# Mutating a minibinder against a bacterial DUF2442 domain-containing protein

The target is a DUF2442 domain-containing protein from bacteria.

Target sequence: MSPSRPQEPPTPRVQAVSFTADALVVRLTDGRAISVPLASLPRLRGATPAQRNHWQLTGGGVGIHWTDLDEDISLAGLLGAAD

Starting binder: SNELVSVDDFKKEIKRIAKEELAKGESKLAREFFEIFWEDIEEQYKGKKEVSLKEAKIHKKRLRIVLRDAIILDQ

Modelled complex:
């Protein structure tokens, strides 16, 4: 009898963010990184380095919140935009 | 505002909102994201009896965004 198909791997979560000169880079727990142009993120583009670095994970990594900017990005939104 | 709500009532509202949003579309991703969100809520309010109404409203708003986006992505 053939073994059952393995369970799907856990959905990745946001692990951390960083910035390049022109992009937000979102690192996921499965090793992927999503790069989002700052041109599409005007609040983050206009922010100081301190404001950009003052982020928190929402709900254990299903979103990202920037405290000083009142900006939220959902993981699903990032994955949908990357498509 | 300084108005407070019980953590128990807040958690019940979080679950009610999740049930409403998850009923809007079949989405394994949304269910998984709710589990992650819920575990974070459980940890954040461990041992606490009250939460500000303002803070509770923020969590509810964020939950709706997370679940709706996940359902859309799964379509």
């Amino acid at each position: 009898m053939s073994p059952s198909r393995p369970q799907e791997p856990p959905t990745p979560r946001v692990q951390a963010v960083s910035f390049t000169a022109d992009a937000l880079v979102v690192r996921l727990t499965d090793g992927r990184a999503i790069s989002v142009p700052l041109a599409s993120l005007p609040r983050l583009r206009g922010a100081t380095p301190a404001q950009r670095n003052h982020w928190q994970l929402t709900g254990g990594g299903v979103g990202i919140h920037w405290t000083d900017l009142d900006e939220d990005i959902s993981l699903a939104g990032l994955l949908g935009a990357a498509d | 505002s300084n108005e407070l709500v019980s953590v128990d009532d807040f958690k019940k509202e979080i679950k009610r909102i999740a049930k409403e949003e998850l009923a809007k579309g079949e989405s394994k991703l949304a269910r998984e994201f709710f589990e992650i969100f819920w575990e974070d809520i459980e940890e954040q309010y461990k041992g606490k009896k009250e939460v500000s109404l303002k803070e509770a409203k923020i969590h509810k708003k964020r939950l709706r965004i997370v679940l709706r986006d996940a359902i859309i992505l799964d379509q």

Every structure and binding outcome here comes from prediction, and none has been measured.

## Variant 1: L29A+D69E

The L29A+D69E mutations are predicted to compromise affinity for the target. In the starting binder, L29 on helix 2 rests against target T11, while D69 on helix 3 hydrogen-bonds to target S74 and touches target A76. The variant has no reliable modelled placement on the target. Alanine removes nonpolar surface and glutamate may overshoot the hydrogen bond, so either could be responsible. The starting binder remains the current lead.

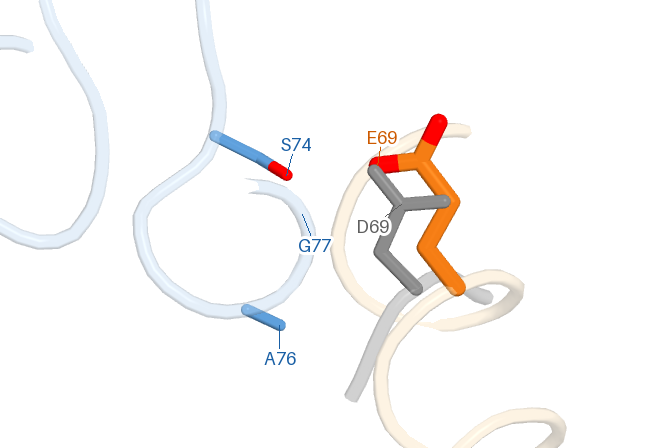
D69E laid onto the earlier design's pose, with the old side chain gray, the new one orange, and target S74, A76 and G77 blue. Throughout, dashed lines are the polar contacts of just the one model drawn; the text follows the consensus of the predictions, so the two can differ.

## Variant 2: L73W

After L73W, the predicted affinity for the target is lower. Binder L73, on helix 3, sits against target A76 and L79, and with tryptophan there the binding mode becomes uncertain. Both side chains are hydrophobic, so the likely difficulty is fitting the much larger indole ring. L73 stays.

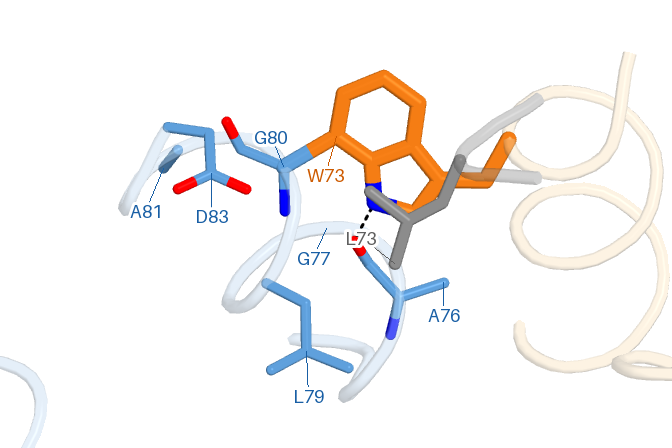
L73W with target residues including A76, L79 and G80.

## Variant 3: F33L

Predicted affinity after F33L is essentially unchanged. The ring of binder F33, on helix 2, reaches target T11, V62 and L75, whereas leucine reaches only V62. Binder D69 also loses touch with target A76, and binder L73 with target L79. The contacts do not explain why this thinner interface fares as well, and the mutation is not kept.

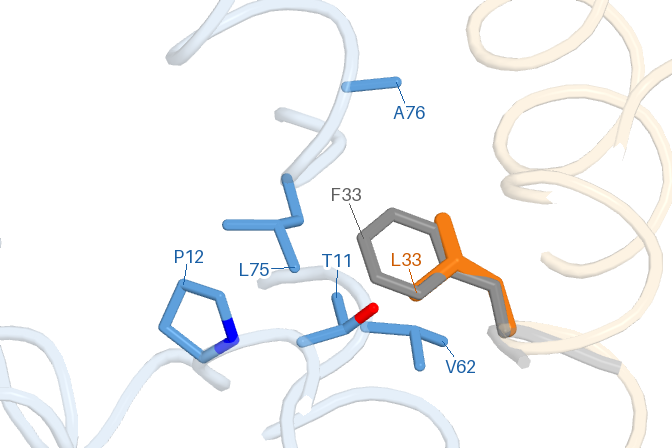
F33L beside target T11, V62, L75 and A76.

## Variant 4: L73F

Swapping in L73F is expected to leave an about equally good binder. Phenylalanine keeps the contact with target L79 and trades target A76 for G80, while binder D69 also loses target A76. This patch apparently accommodates a single aromatic ring better than tryptophan's fused pair, but the shifted contacts bring no gain. The current lead stands.

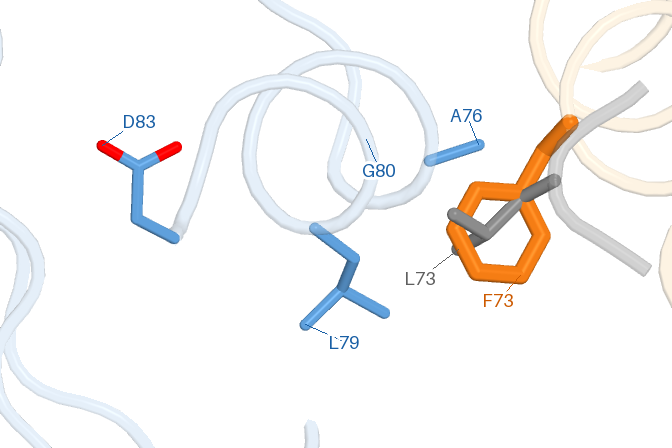
L73F near target A76, L79, G80 and D83.

## Variant 5: F33R

The F33R mutation compromises predicted affinity for the target. Binder F33 lies against target T11, V62 and L75, and the arginine variant yields no dependable complex. Placing a charge among valine and leucine side chains probably costs hydration with little in return. Since leucine is tolerated in this same background, charge seems a likelier cause than loss of the ring. F33 is retained.

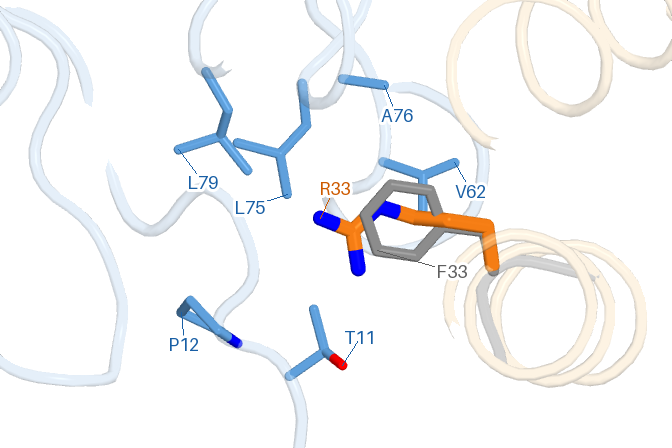
F33R laid onto the earlier design's pose, near target T11, V62 and L75.

## Variant 6: D69N

After D69N, the computed affinity is lower. Binder D69 hydrogen-bonds to target S74, but the asparagine variant cannot be placed with any certainty. Asparagine is nearly the same size as aspartate and lacks its charge, which suggests that a carboxylate is the better partner for this serine. The mutation is dropped.

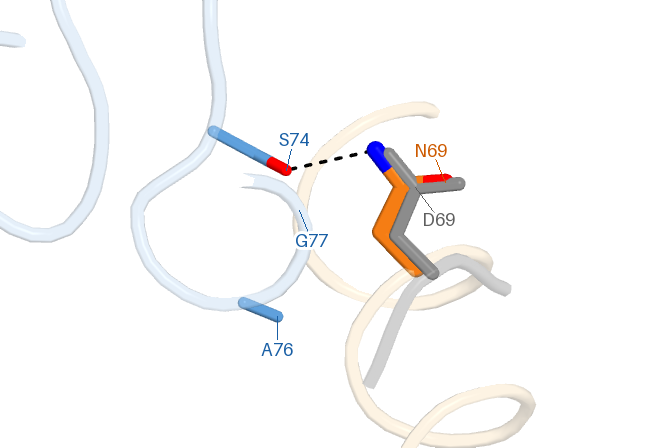
D69N alongside target S74, A76 and G77.

## Variant 7: K28L

Modelled affinity after K28L is about the same. Binder K28, on helix 2, makes no lasting contact with the target in the current lead, and neither does leucine. A hydrophobic side chain generally helps only when it has a surface to bury itself against. K28 stays.

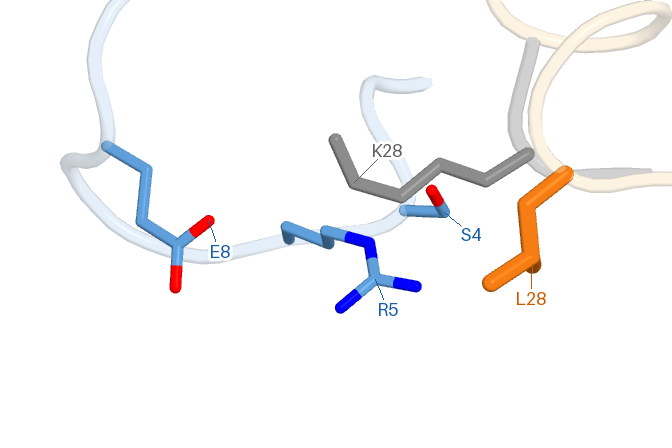
K28L with target S4, R5 and E8.

## Variant 8: D40G+D69L

Swapping in D40G+D69L is predicted to leave a weaker binder. Binder D40, on helix 2, leans on target G59, and binder D69 bonds to target S74. The variant's pose is too uncertain to reveal new contacts. Glycine removes a side chain and can loosen a helix, while leucine's side chain cannot hydrogen-bond. Their effects cannot be separated here, and neither is carried forward.

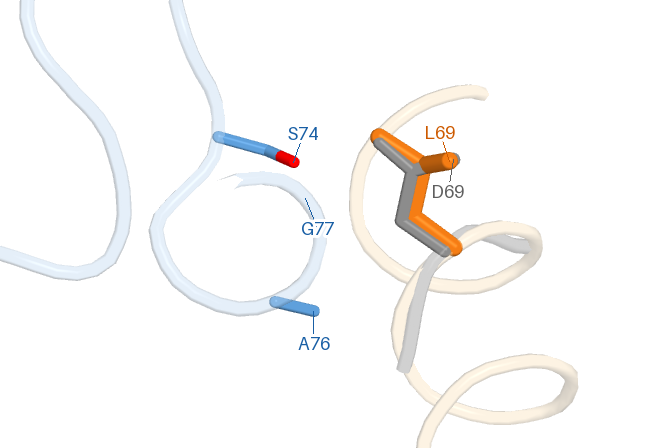
D69L laid onto the earlier design's pose, beside target S74, A76 and G77.

## Variant 9: E32V

The E32V mutation is predicted to spare affinity for the target. Binder E32, on helix 2, only grazes target T11, whereas valine settles against it. Valine is a reasonable match for threonine's methyl group, but this small added contact seems to count for little. The starting binder is still the current lead.

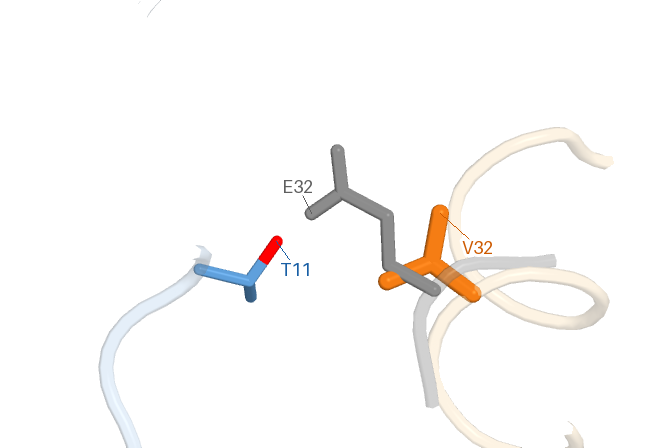
E32V next to target T11.

## Variant 10: R62E

After R62E, the predicted affinity is much higher. Binder R62, on helix 3, lies against target T58 and H65 and forms a salt bridge with target D72. Glutamate instead hydrogen-bonds to target T58 and the backbone of target I64, and touches target G63.

Contacts also appear elsewhere: binder F37 meets target V62, binder I58 meets target H65, and binder D40 bonds to the backbone of target G60. The shorter side chain may let the binder seat more closely, outweighing both the lost salt bridge and the like charge now near target D72. This variant becomes the current lead.

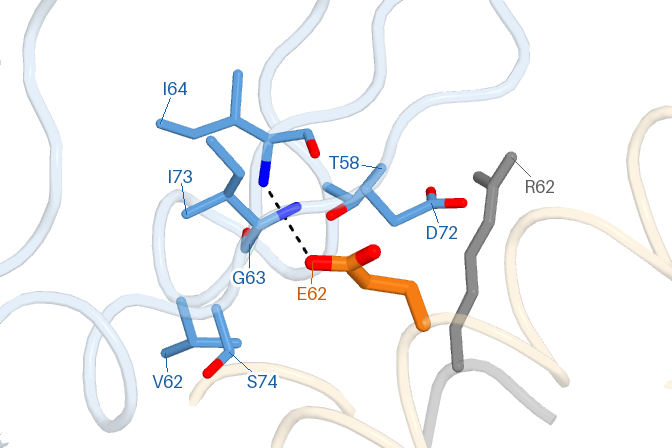
R62E among target T58, G63, I64 and D72.

## Variant 11: E32R+E62D

Predicted affinity after E32R+E62D is roughly unchanged. In the current lead, binder E32 hydrogen-bonds to target T11 and sits near the like charge of target E8. Arginine keeps the bond without that repulsion. At binder position 62, aspartate retains the bond to target T58 but no longer reaches target G63 or I64, while binder K61 gains a bond to the backbone of target D70. Gains and losses may cancel, or both mutations may be neutral. Neither is kept.

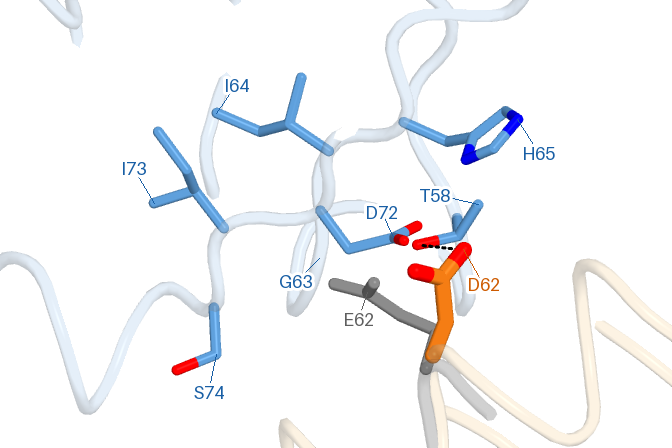
E62D with target T58, G63, I64 and D72.

## Variant 12: E62H

Swapping in E62H is expected to leave a far weaker binder. Histidine touches target T58 and hydrogen-bonds to target H65 and D72, but gives up glutamate's bonds to target T58 and the I64 backbone. Binder V66 also loses contact with target S74. The new bonds apparently cannot replace the old ones, though the contacts alone do not explain so large a drop. The current lead keeps E62.

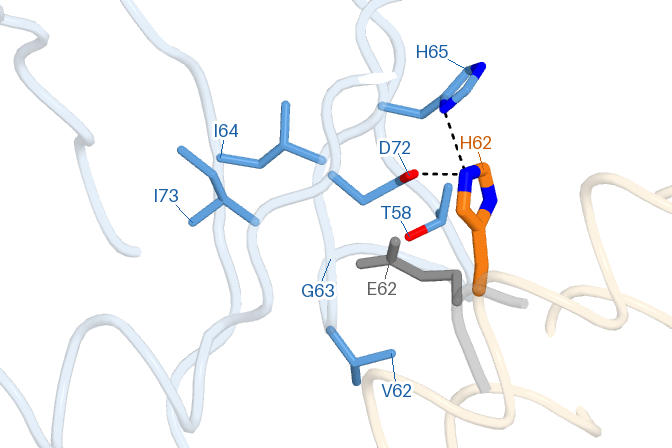
E62H amid target T58, I64, H65 and D72.

## Variant 13: F37H

The F37H mutation severely compromises predicted affinity. Binder F37, on helix 2, covers target G59 and V62, and histidine touches the same residues. The cause is therefore not evident from the contacts. A plausible inference is that the smaller, more polar ring pays to shed water against a surface that suits hydrocarbon. F37 stays.

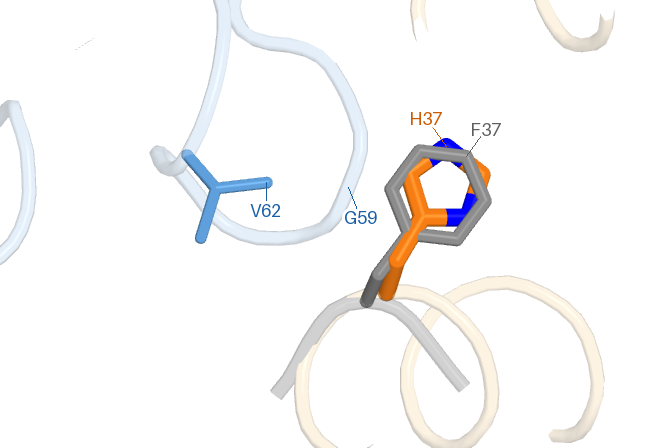
F37H beside target G59 and V62.

## Variant 14: K28A

After K28A, the computed affinity is about the same. In the current lead, binder K28 forms a salt bridge with target E8, whereas alanine has no persistent partner. Target E8 lies in a loop, and ion pairs in mobile, water-exposed settings often contribute little, which may be the case here. The mutation is not adopted.

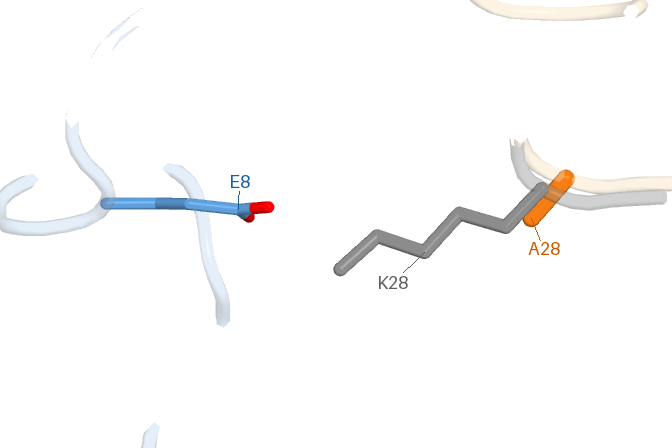
K28A with target E8.

## Variant 15: F33L in the R62E background

Predicted affinity after F33L is reduced. Binder F33 now contacts target A76 as well as T11, V62 and L75, and leucine again holds only V62. Binder L73 also loses target A76. The same mutation is neutral in the starting binder, so the ring seems to matter more in the current lead's interface. A mutation tolerated in one background needs retesting in another. F33 is retained.

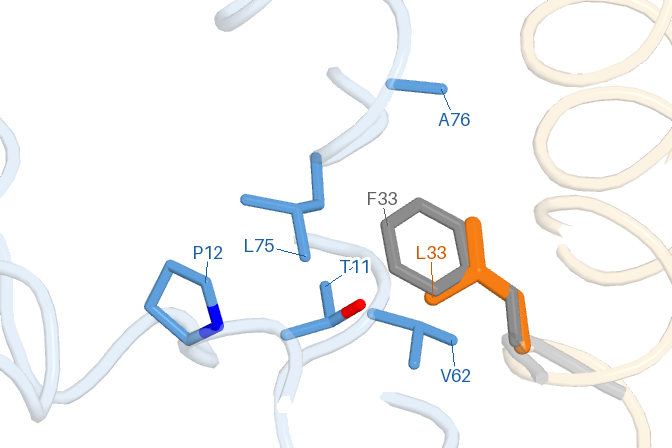
F33L near target T11, V62, L75 and A76.

## Variant 16: I36K+I65P

Swapping in I36K+I65P is predicted to leave a much weaker binder. Binder I36, on helix 2, nestles against target R13 and V62, while binder I65, on helix 3, just brushes target D72 and S74. No trustworthy arrangement emerges for the variant. Lysine would bring positive charge near an arginine and a nonpolar valine, and proline tends to break helices. Either could account for the loss, and both are discarded.

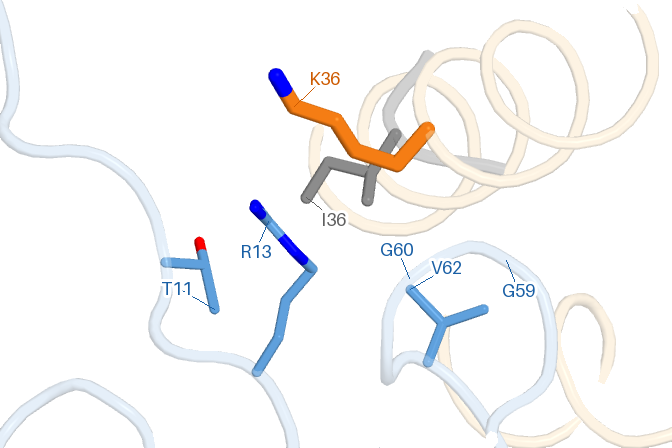
I36K with target T11, R13, G60 and V62.

## Variant 17: F33Y

The F33Y mutation boosts predicted affinity for the target. Tyrosine preserves the ring's contacts with target T11, V62 and A76, although the one with target L75 drops out. Its hydroxyl shows no new hydrogen bond to the target, so the contacts leave the gain unexplained. A ring with a polar tip may simply suit this partly polar patch. The variant, carrying F33Y+R62E, becomes the current lead.

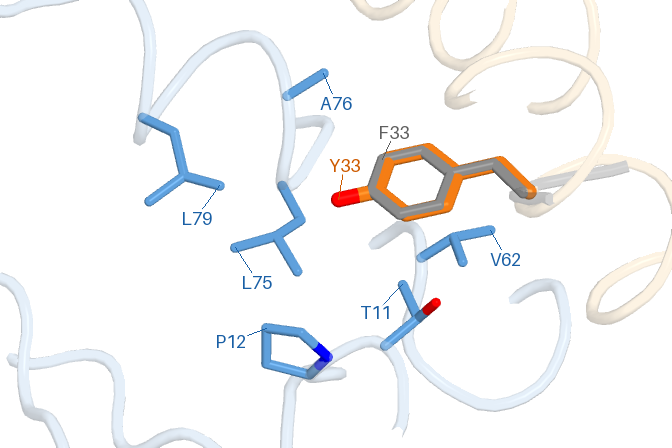
F33Y among target T11, V62, L75 and A76.

## Variant 18: E32D+E62R

After E32D+E62R, the predicted affinity is higher. Binder D32 keeps the hydrogen bond to target T11, fits against that residue, and no longer sits close to the like charge of target E8. Binder R62 restores the salt bridge with target D72 and hydrogen-bonds to target H65, giving up glutamate's bonds to target T58 and I64. Binder D40 loses its bond to target G60, and binder I58 and K61 lose contact with target H65 and D72, respectively.

This gain comes despite reversing a mutation that is strongly favored in the starting binder. The changes at binder positions 32 and 33 may alter what suits position 62, but neither new mutation is tested alone in this background, so neither can take the credit. Both are carried forward.

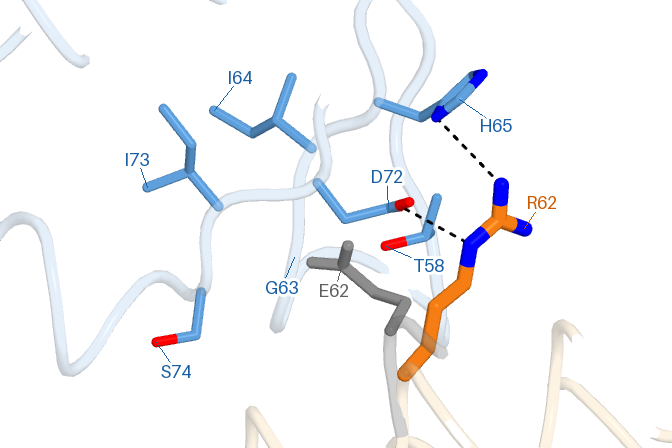
E62R beside target T58, I64, H65 and D72.

## The final design

Variant 18 is the best design overall, and it is predicted to bind far better than the starting binder. Because position 62 returns to arginine, the net change is only E32D+F33Y. Its interface is modelled with confidence, and binder Y33 there reaches target L75 along with T11, V62 and A76.

Final binder: SNELVSVDDFKKEIKRIAKEELAKGESKLARDYFEIFWEDIEEQYKGKKEVSLKEAKIHKKRLRIVLRDAIILDQ

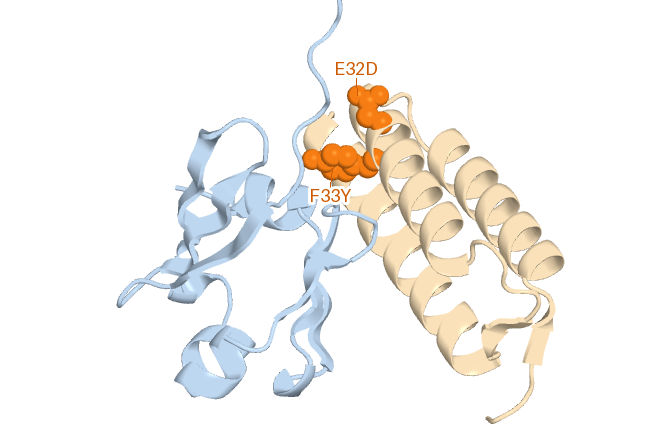
The whole final complex, with the target pale blue, the binder pale orange, and the side chains changed by E32D+F33Y as orange spheres.

## What this target wants from a binder

The predictions favor a largely nonpolar center around target V62, supplied by binder positions 33, 36, 37 and 66. Position 33 does best with an aromatic ring, tyrosine above all, and position 37 strongly prefers phenylalanine to histidine. Binder I36 and V66 complete this surface, though neither is mutated alone. Against target L79, binder position 73 accepts leucine or phenylalanine.

Around that center, the predictions favor specific polar partners: aspartate at binder position 69 for target S74 and, in the best combination, aspartate at 32 for target T11. Binder position 62 depends on context. Glutamate engages target T58 and the I64 backbone, while arginine engages target H65 and D72 and serves well alongside binder D32 and Y33. Binder position 28 appears to matter little.

The predictions disfavor arginine at binder position 33, histidine at 37 or 62, asparagine at 69 and tryptophan at 73. They also disfavor L29A+D69E, D40G+D69L and especially I36K+I65P, although that evidence applies only to the pairs.